Minibinder design against PTS galactitol transporter subunit IIB

The target was subunit IIB of a PTS galactitol transporter from Bacillota.

Target sequence: MAERPVEILVACGSGIASSSVAAEAVKKICKEAGIPVNVHKGTVQTIQSSAKNMDIVMTTSNFRGHIDKPLIKVFGLISGIGKDKVAKEIVQTCKEVLAKQE

Starting binder sequence: DNFREEYREAARAFKKQIKKGNKEARKRFLEVLKIMREEYRGMINGGFRKEYIKDYKKLYDLFERVKKEVLN

Co-folded model of the target and the binder:
Amino acid sequence: MAERPVEILVACGSGIASSSVAAEAVKKICKEAGIPVNVHKGTVQTIQSSAKNMDIVMTTSNFRGHIDKPLIKVFGLISGIGKDKVAKEIVQTCKEVLAKQE
Amino acid sequence: DNFREEYREAARAFKKQIKKGNKEARKRFLEVLKIMREEYRGMINGGFRKEYIKDYKKLYDLFERVKKEVLN
Repeated sequence: MAERPVEILVACGSGIASSSVAAEAVKKICKEAGIPVNVHKGTVQTIQSSAKNMDIVMTTSNFRGHIDKPLIKVFGLISGIGKDKVAKEIVQTCKEVLAKQE
Repeated sequence: DNFREEYREAARAFKKQIKKGNKEARKRFLEVLKIMREEYRGMINGGFRKEYIKDYKKLYDLFERVKKEVLN
């Protein structure tokens, strides 16, 4: 059976320019790692409500709340500073999600 | 607070590299600053909650301070 794609929310402040940059970086990282993903874009104000439908939440802005899903800080994908560390955390977290599907 | 540290780390790295004359770091920093400005303005125009706007303003002000220190 084919694996179900990992559902990822990329949430930034206002959600247009910065989430597009981050979302494209996430797609590229996961493609290079062979991980099937669906990437969704949102804002810090939609994280709480959207997280229940996601496997992983990624954000560039401060989130003020609690979710039962992994939350990854991804400003490094926009800045380029610490990008390799962020990419490793993304891949590892995705692998953990996929492992739970089995 | 841990969220703010990612921005502080980036600001320190950019400041250091730009003072060394690294032109690629300068270009990237200006691109990031433009993204942050658009994000901040979008939050205001979108009527986001005040606490989120205030949180982001702190991050944006940090980067604007770096610009003033290294590009003037």

All structures and effects on binding described here were computed from a model's predictions, and none was measured.

1. The first mutant combined the binder swaps F14->L, I35->A and R49->N, and predicted affinity decreased sharply. In helix 1, F14 had rested against target S79 and I81, whereas leucine reached only I81. In helix 2, alanine kept little of I35's contact with target S18. The loop residue R49 had touched target Q45 and hydrogen-bonded to it through its backbone, but asparagine made no lasting contact. Smaller side chains at separate sites may have loosened the fit, though their shares of the loss could not be separated. The starting design remained the template, meaning the best design so far, against which each mutant was compared.

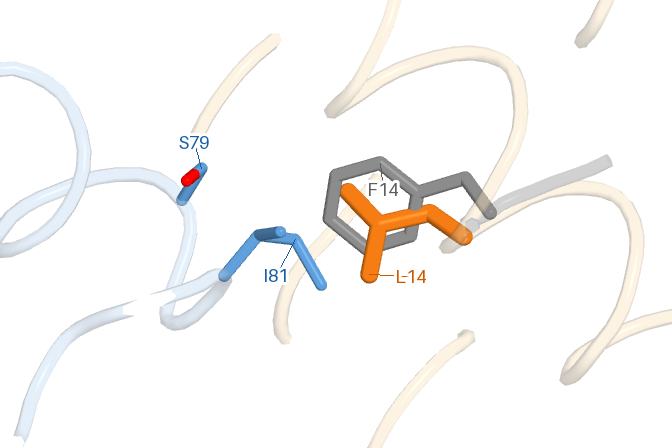
Binder swap F14->L beside target S79 and I81, with the old side chain in gray, the new one in orange and target residues in blue. Dashes in these pictures mark polar contacts in a single prediction; the discussion ignores those that don't recur across predictions.

2. With N2->L, F14->M and I35->V together, the predicted effect was negative. The backbone hydrogen bond from binder N2 to target K73 was lost, and valine met target A17 in place of S18. Methionine at 14, like leucine before it, kept target I81 but not S79. The phenyl ring may span that patch better, although neither mutant changed position 14 alone.

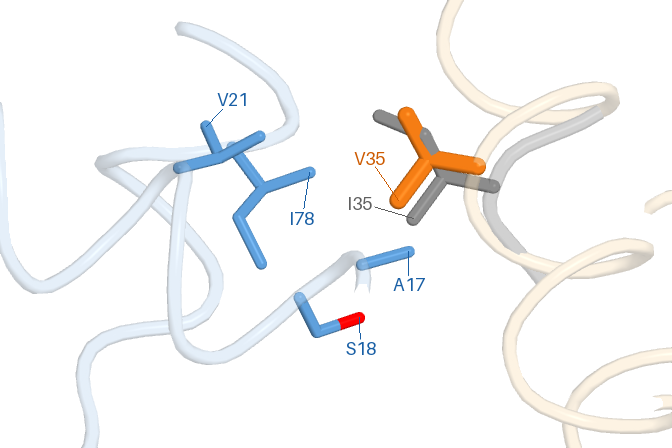
Binder swap I35->V with target A17, S18, V21 and I78.

3. L59->A, in helix 3, outperformed the template in silico. Neither leucine nor alanine made sustained contact with the target, so direct contacts did not explain the gain. Elsewhere, the binder's N-terminus made new contacts: D1 and the backbone of N2 engaged target N62, and F3 met target T59. The smaller side chain may have let the binder settle differently. This mutant became the template.

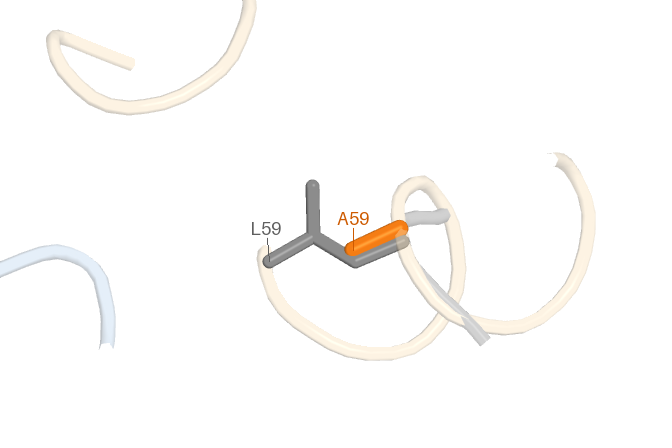
Binder swap L59->A, with no target residue near enough to be drawn.

4. Y52->S gave a predicted loss. From helix 3, the tyrosine had lain against target V44, Q45, F63 and R64 and hydrogen-bonded to the backbone of R64. Serine only grazed V44. It still had a hydroxyl, but was probably too short to place it near R64 or to cover the surrounding surface.

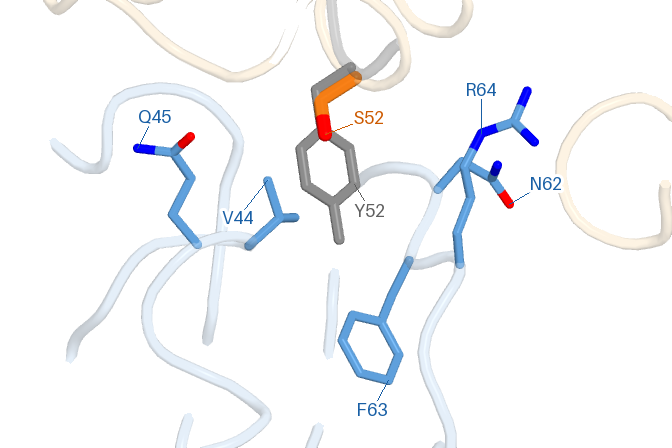
Binder swap Y52->S with target V44, Q45, N62, F63 and R64.

5. Predicted binding was also weaker with Y52->Q. Although longer than serine and able to hydrogen-bond, glutamine merely brushed target V44, N62 and F63 and did not recover the bond to R64. The two swaps suggested that this site favored tyrosine's combination of a broad ring and a polar tip, so Y52 stayed.

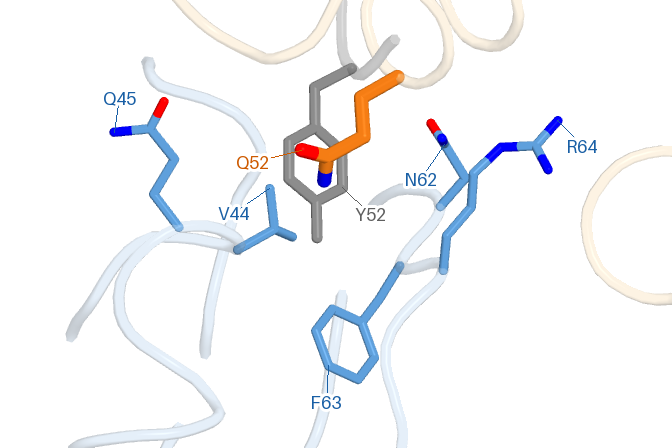
Binder swap Y52->Q with target V44, Q45, N62, F63 and R64.

6. The mutant carrying Y7->Q, E38->F and M43->F underperformed in silico. Glutamine preserved Y7's hydrogen bond to the backbone of target T60 and its contact with F75. E38 had only skimmed target S14, and phenylalanine found no stable partner there. F43 still covered target G13 and S14 and also reached V44, but lacked the backbone hydrogen bond that M43 had made to S14. The N-terminal contacts gained with L59->A disappeared too. The loss could not be assigned to any one swap.

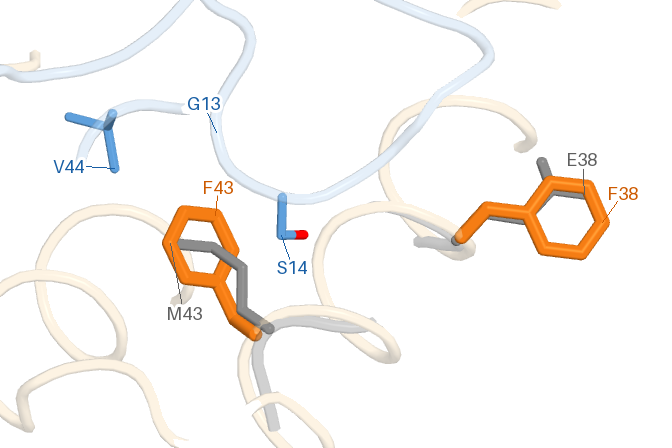
Binder swaps M43->F and E38->F with target G13, S14 and V44.

7. E39->S left predicted affinity about the same. From helix 2, the glutamate had hydrogen-bonded to the backbone of target G13 and to S18, while its own backbone bonded to S14. Serine gave up G13 but bonded to S18 and the backbone of S14. A small hydroxyl thus appeared able to serve this polar site without a negative charge. With nothing gained, the template kept E39.

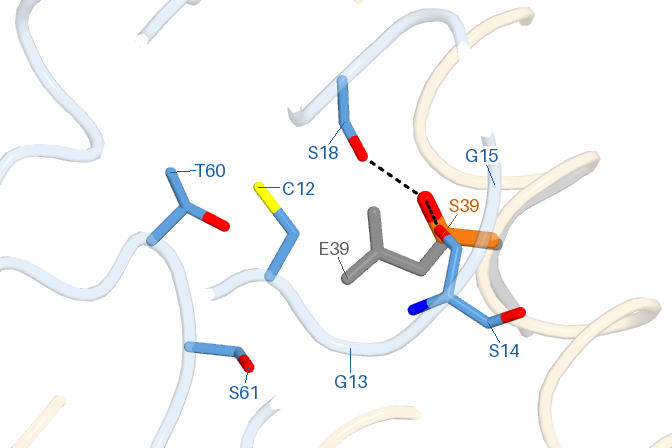
Binder swap E39->S among target C12, G13, S14, G15 and S18.

8. For E6->D, in helix 1, the predicted effect was neutral. Glutamate had leaned against target K73, and aspartate kept that contact while adding a salt bridge to it. Charge pairs near solvent often yield little, because both partners must give up water, which may be why this one brought no advantage. The swap was not kept.

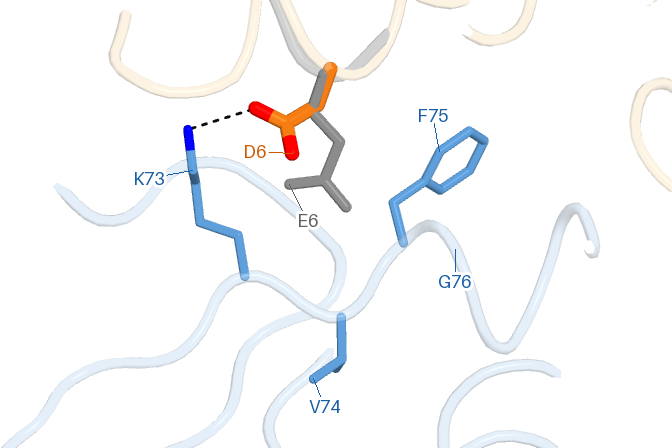
Binder swap E6->D next to target K73, V74, F75 and G76.

9. Predicted binding was essentially unchanged by R28->S. The arginine had reached from helix 2 to hydrogen-bond with the backbone of target I78, whereas serine stayed clear of the target. The contacts of binder D1 and N2 with target N62 also lapsed. These interactions seemed dispensable, but removing them offered no benefit, and R28 remained.

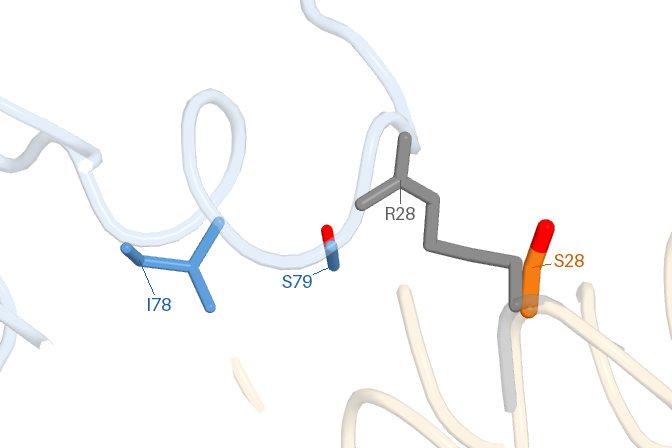
Binder swap R28->S near target I78 and S79.

10. N2->D performed on a par with the template in silico. In the N-terminal loop, N2 had used its backbone to hydrogen-bond with target N62 and K73, and aspartate traded those bonds for a salt bridge with K73. As at position 6, pairing an aspartate with this lysine produced no net predicted gain, so the template was unchanged.

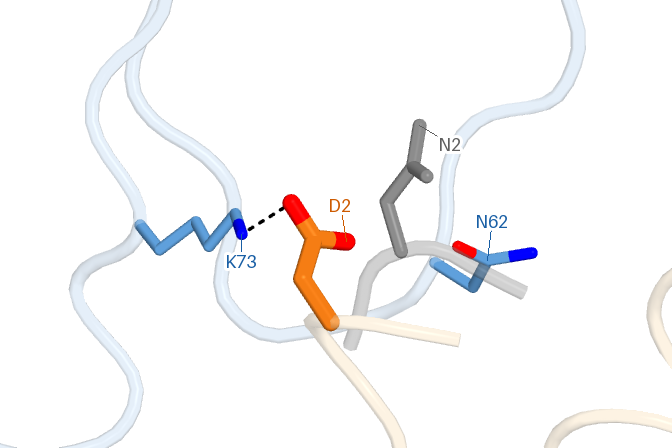
Binder swap N2->D with target N62 and K73.

11. D1->S, E38->M and F48->A were made together, and predicted affinity increased. D1 had rested on target N62, while S1 formed a backbone-to-backbone hydrogen bond with target F63. M38 made a nonpolar contact with target A17, where glutamate had hardly engaged the target. In the loop before helix 3, F48 had spread across target G13, S14, T43, V44 and Q45, yet alanine retained only a faint contact with Q45. The phenyl ring was evidently not essential in this combination, but its removal could have been either a help or a cost covered by the other swaps. All three entered the template.

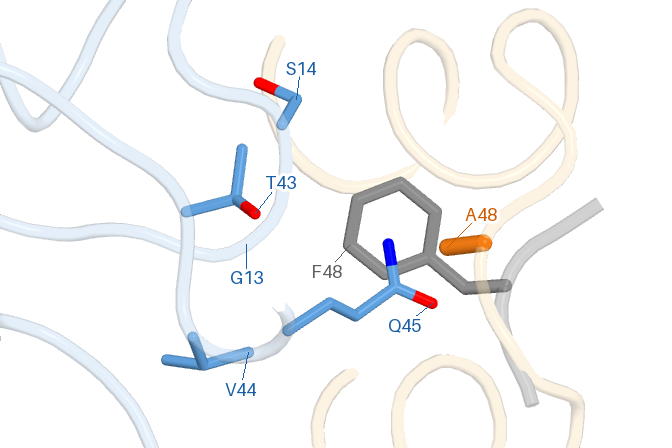
Binder swap F48->A with target G13, S14, T43, V44 and Q45.

12. The predicted effect of A48->E was negative. Glutamate reached much further than alanine, touching target S14 and Q45 and hydrogen-bonding to both the side chain and backbone of S14. At the same time, binder E39 lost its hydrogen bonds to S14, and M43 lost contact with that residue. The new carboxylate seemed to displace existing partners, and it may have been costly to place a second acid by the same target loop. A48 was retained.

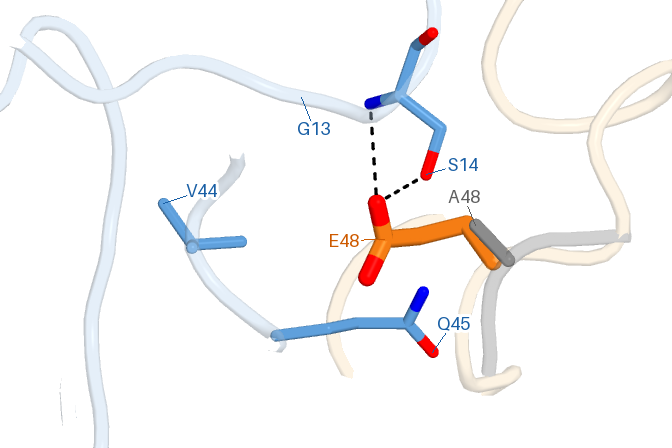
Binder swap A48->E with target G13, S14, V44 and Q45.

13. M43->E, in helix 2, produced a large predicted loss. Glutamate covered target G13 and S14 as methionine had, and added hydrogen bonds to S14 and Q45. However, binder E39 lost its contact with target C12 and its bond to the G13 backbone, and I35 parted from target I78. A likely explanation was that a charge, now close to E39, had replaced a nonpolar cover over the loop, and the new bonds did not repay the cost. As with A48->E, extra hydrogen bonds did not mean stronger predicted binding.

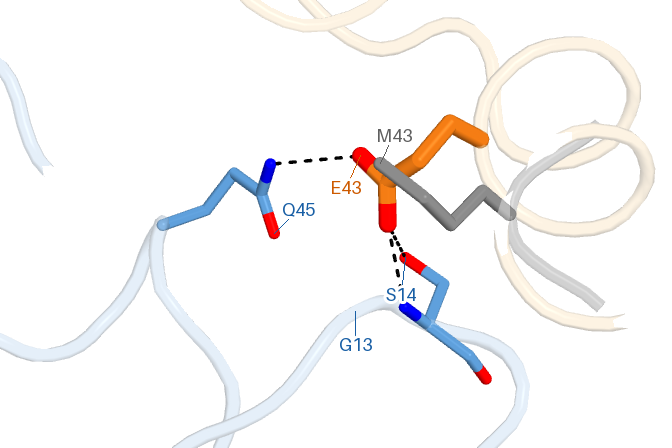
Binder swap M43->E with target G13, S14 and Q45.

14. Y7->H, in helix 1, made predicted binding weaker. Histidine kept both the hydrogen bond to the backbone of target T60 and the contact with F75, so its own contacts did not account for the result. Elsewhere, binder F3 lost target T60 and M38 lost target A17. Tyrosine's larger, less polar ring may have filled the site better, which would also fit the loss in the mutant containing Y7->Q. Y7 stayed in the template.

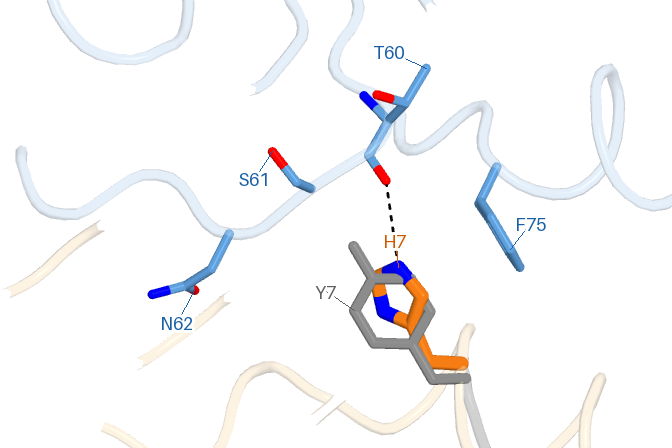
Binder swap Y7->H with target T60, S61, N62 and F75.

15. F3->L, in the N-terminal loop, gave a predicted gain. Phenylalanine had touched target T59, T60, S61, N62, K73 and F75. Leucine confined its packing to T60, S61 and K73, and its backbone hydrogen-bonded to N62. New contacts also formed between binder S1 and target L71, binder E9 and target I81, and binder Y52 and target N62. The smaller side chain may have let the N-terminus seat more comfortably. L3 was carried into the template.

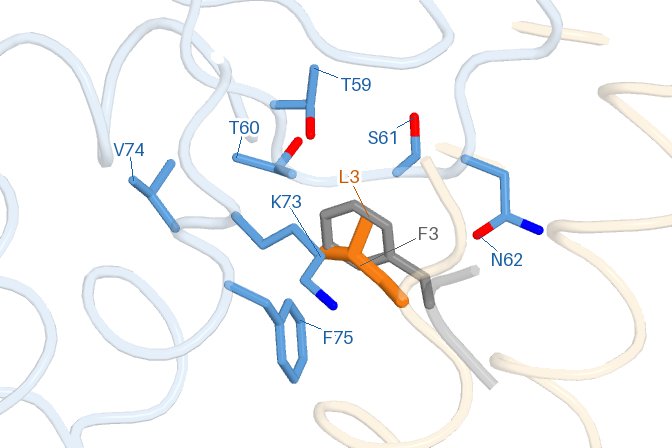
Binder swap F3->L with target T59, T60, S61, N62, K73 and F75.

16. G42->M, in helix 2, made no appreciable difference to predicted affinity. Glycine had sat at the fringe of target S14 and I16, and methionine made a definite nonpolar contact with I16. Binder R49 also gained contact with target Q45, while D55 lost its hydrogen bond to target N62. These changes may have offset each other, and the swap was not adopted.

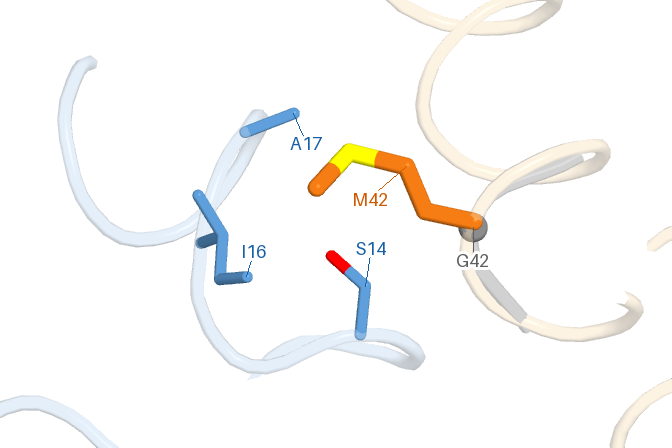
Binder swap G42->M near target S14, I16 and A17.

17. Combining L3->F, Y7->H and G42->M decreased predicted affinity. Phenylalanine regained target T59 but lost the backbone hydrogen bond to N62, and binder S1 came away from target F63 and L71. H7 still touched target F75 but no longer bonded to T60, while M42 again met target I16. The result agreed with the single swaps, which had favored leucine at 3 and tyrosine at 7 and shown no preference at 42.

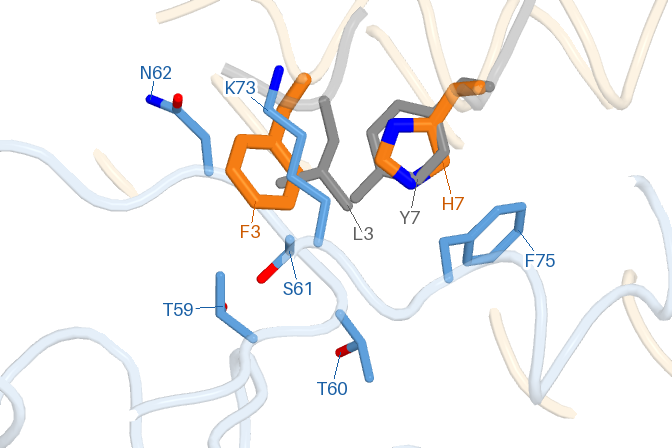
Binder swaps L3->F and Y7->H with target T59, T60, S61, N62, K73 and F75.

The best design overall was mutant 15, which carried D1->S, F3->L, E38->M, F48->A and L59->A. It far outperformed the starting design in silico, and its interface was predicted with confidence.

Final binder sequence: SNLREEYREAARAFKKQIKKGNKEARKRFLEVLKIMRMEYRGMINGGARKEYIKDYKKAYDLFERVKKEVLN

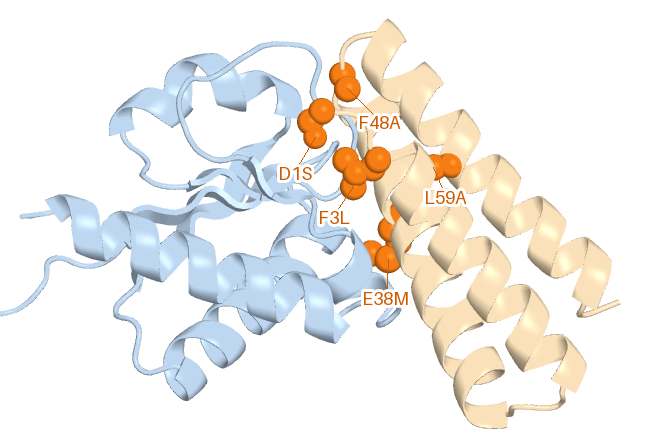
The final complex, with the target in pale blue, the binder in pale orange and the side chains that differ from the start as orange spheres.

For a binder to this target, the predictions favored keeping two tyrosines: Y52 against target V44, Q45, F63 and R64, and Y7 between target T60 and F75. Each paired ring packing with a hydrogen bond to the target backbone, and smaller polar replacements underperformed. At the target's G13 and S14 loop, they favored an uncharged cover such as methionine at binder position 43, beside a hydrogen-bonding residue at 39, where glutamate and serine did about equally well. Glutamate at 43 was the clearest thing to avoid, and it was also disfavored at 48.

Leucine was preferred to phenylalanine at binder position 3, by target T60, S61 and K73, and alanine to leucine at 59, away from direct contact. S1, M38 and A48 were supported only as a set. Binder F14, on target S79 and I81, and I35, on target S18 and I78, looked worth keeping, although they were changed only in combinations. Added salt bridges to target K73 and added bulk against target I16 brought no predicted benefit. Overall, the predictions favored side chains that fitted their sites over those that simply made more contacts.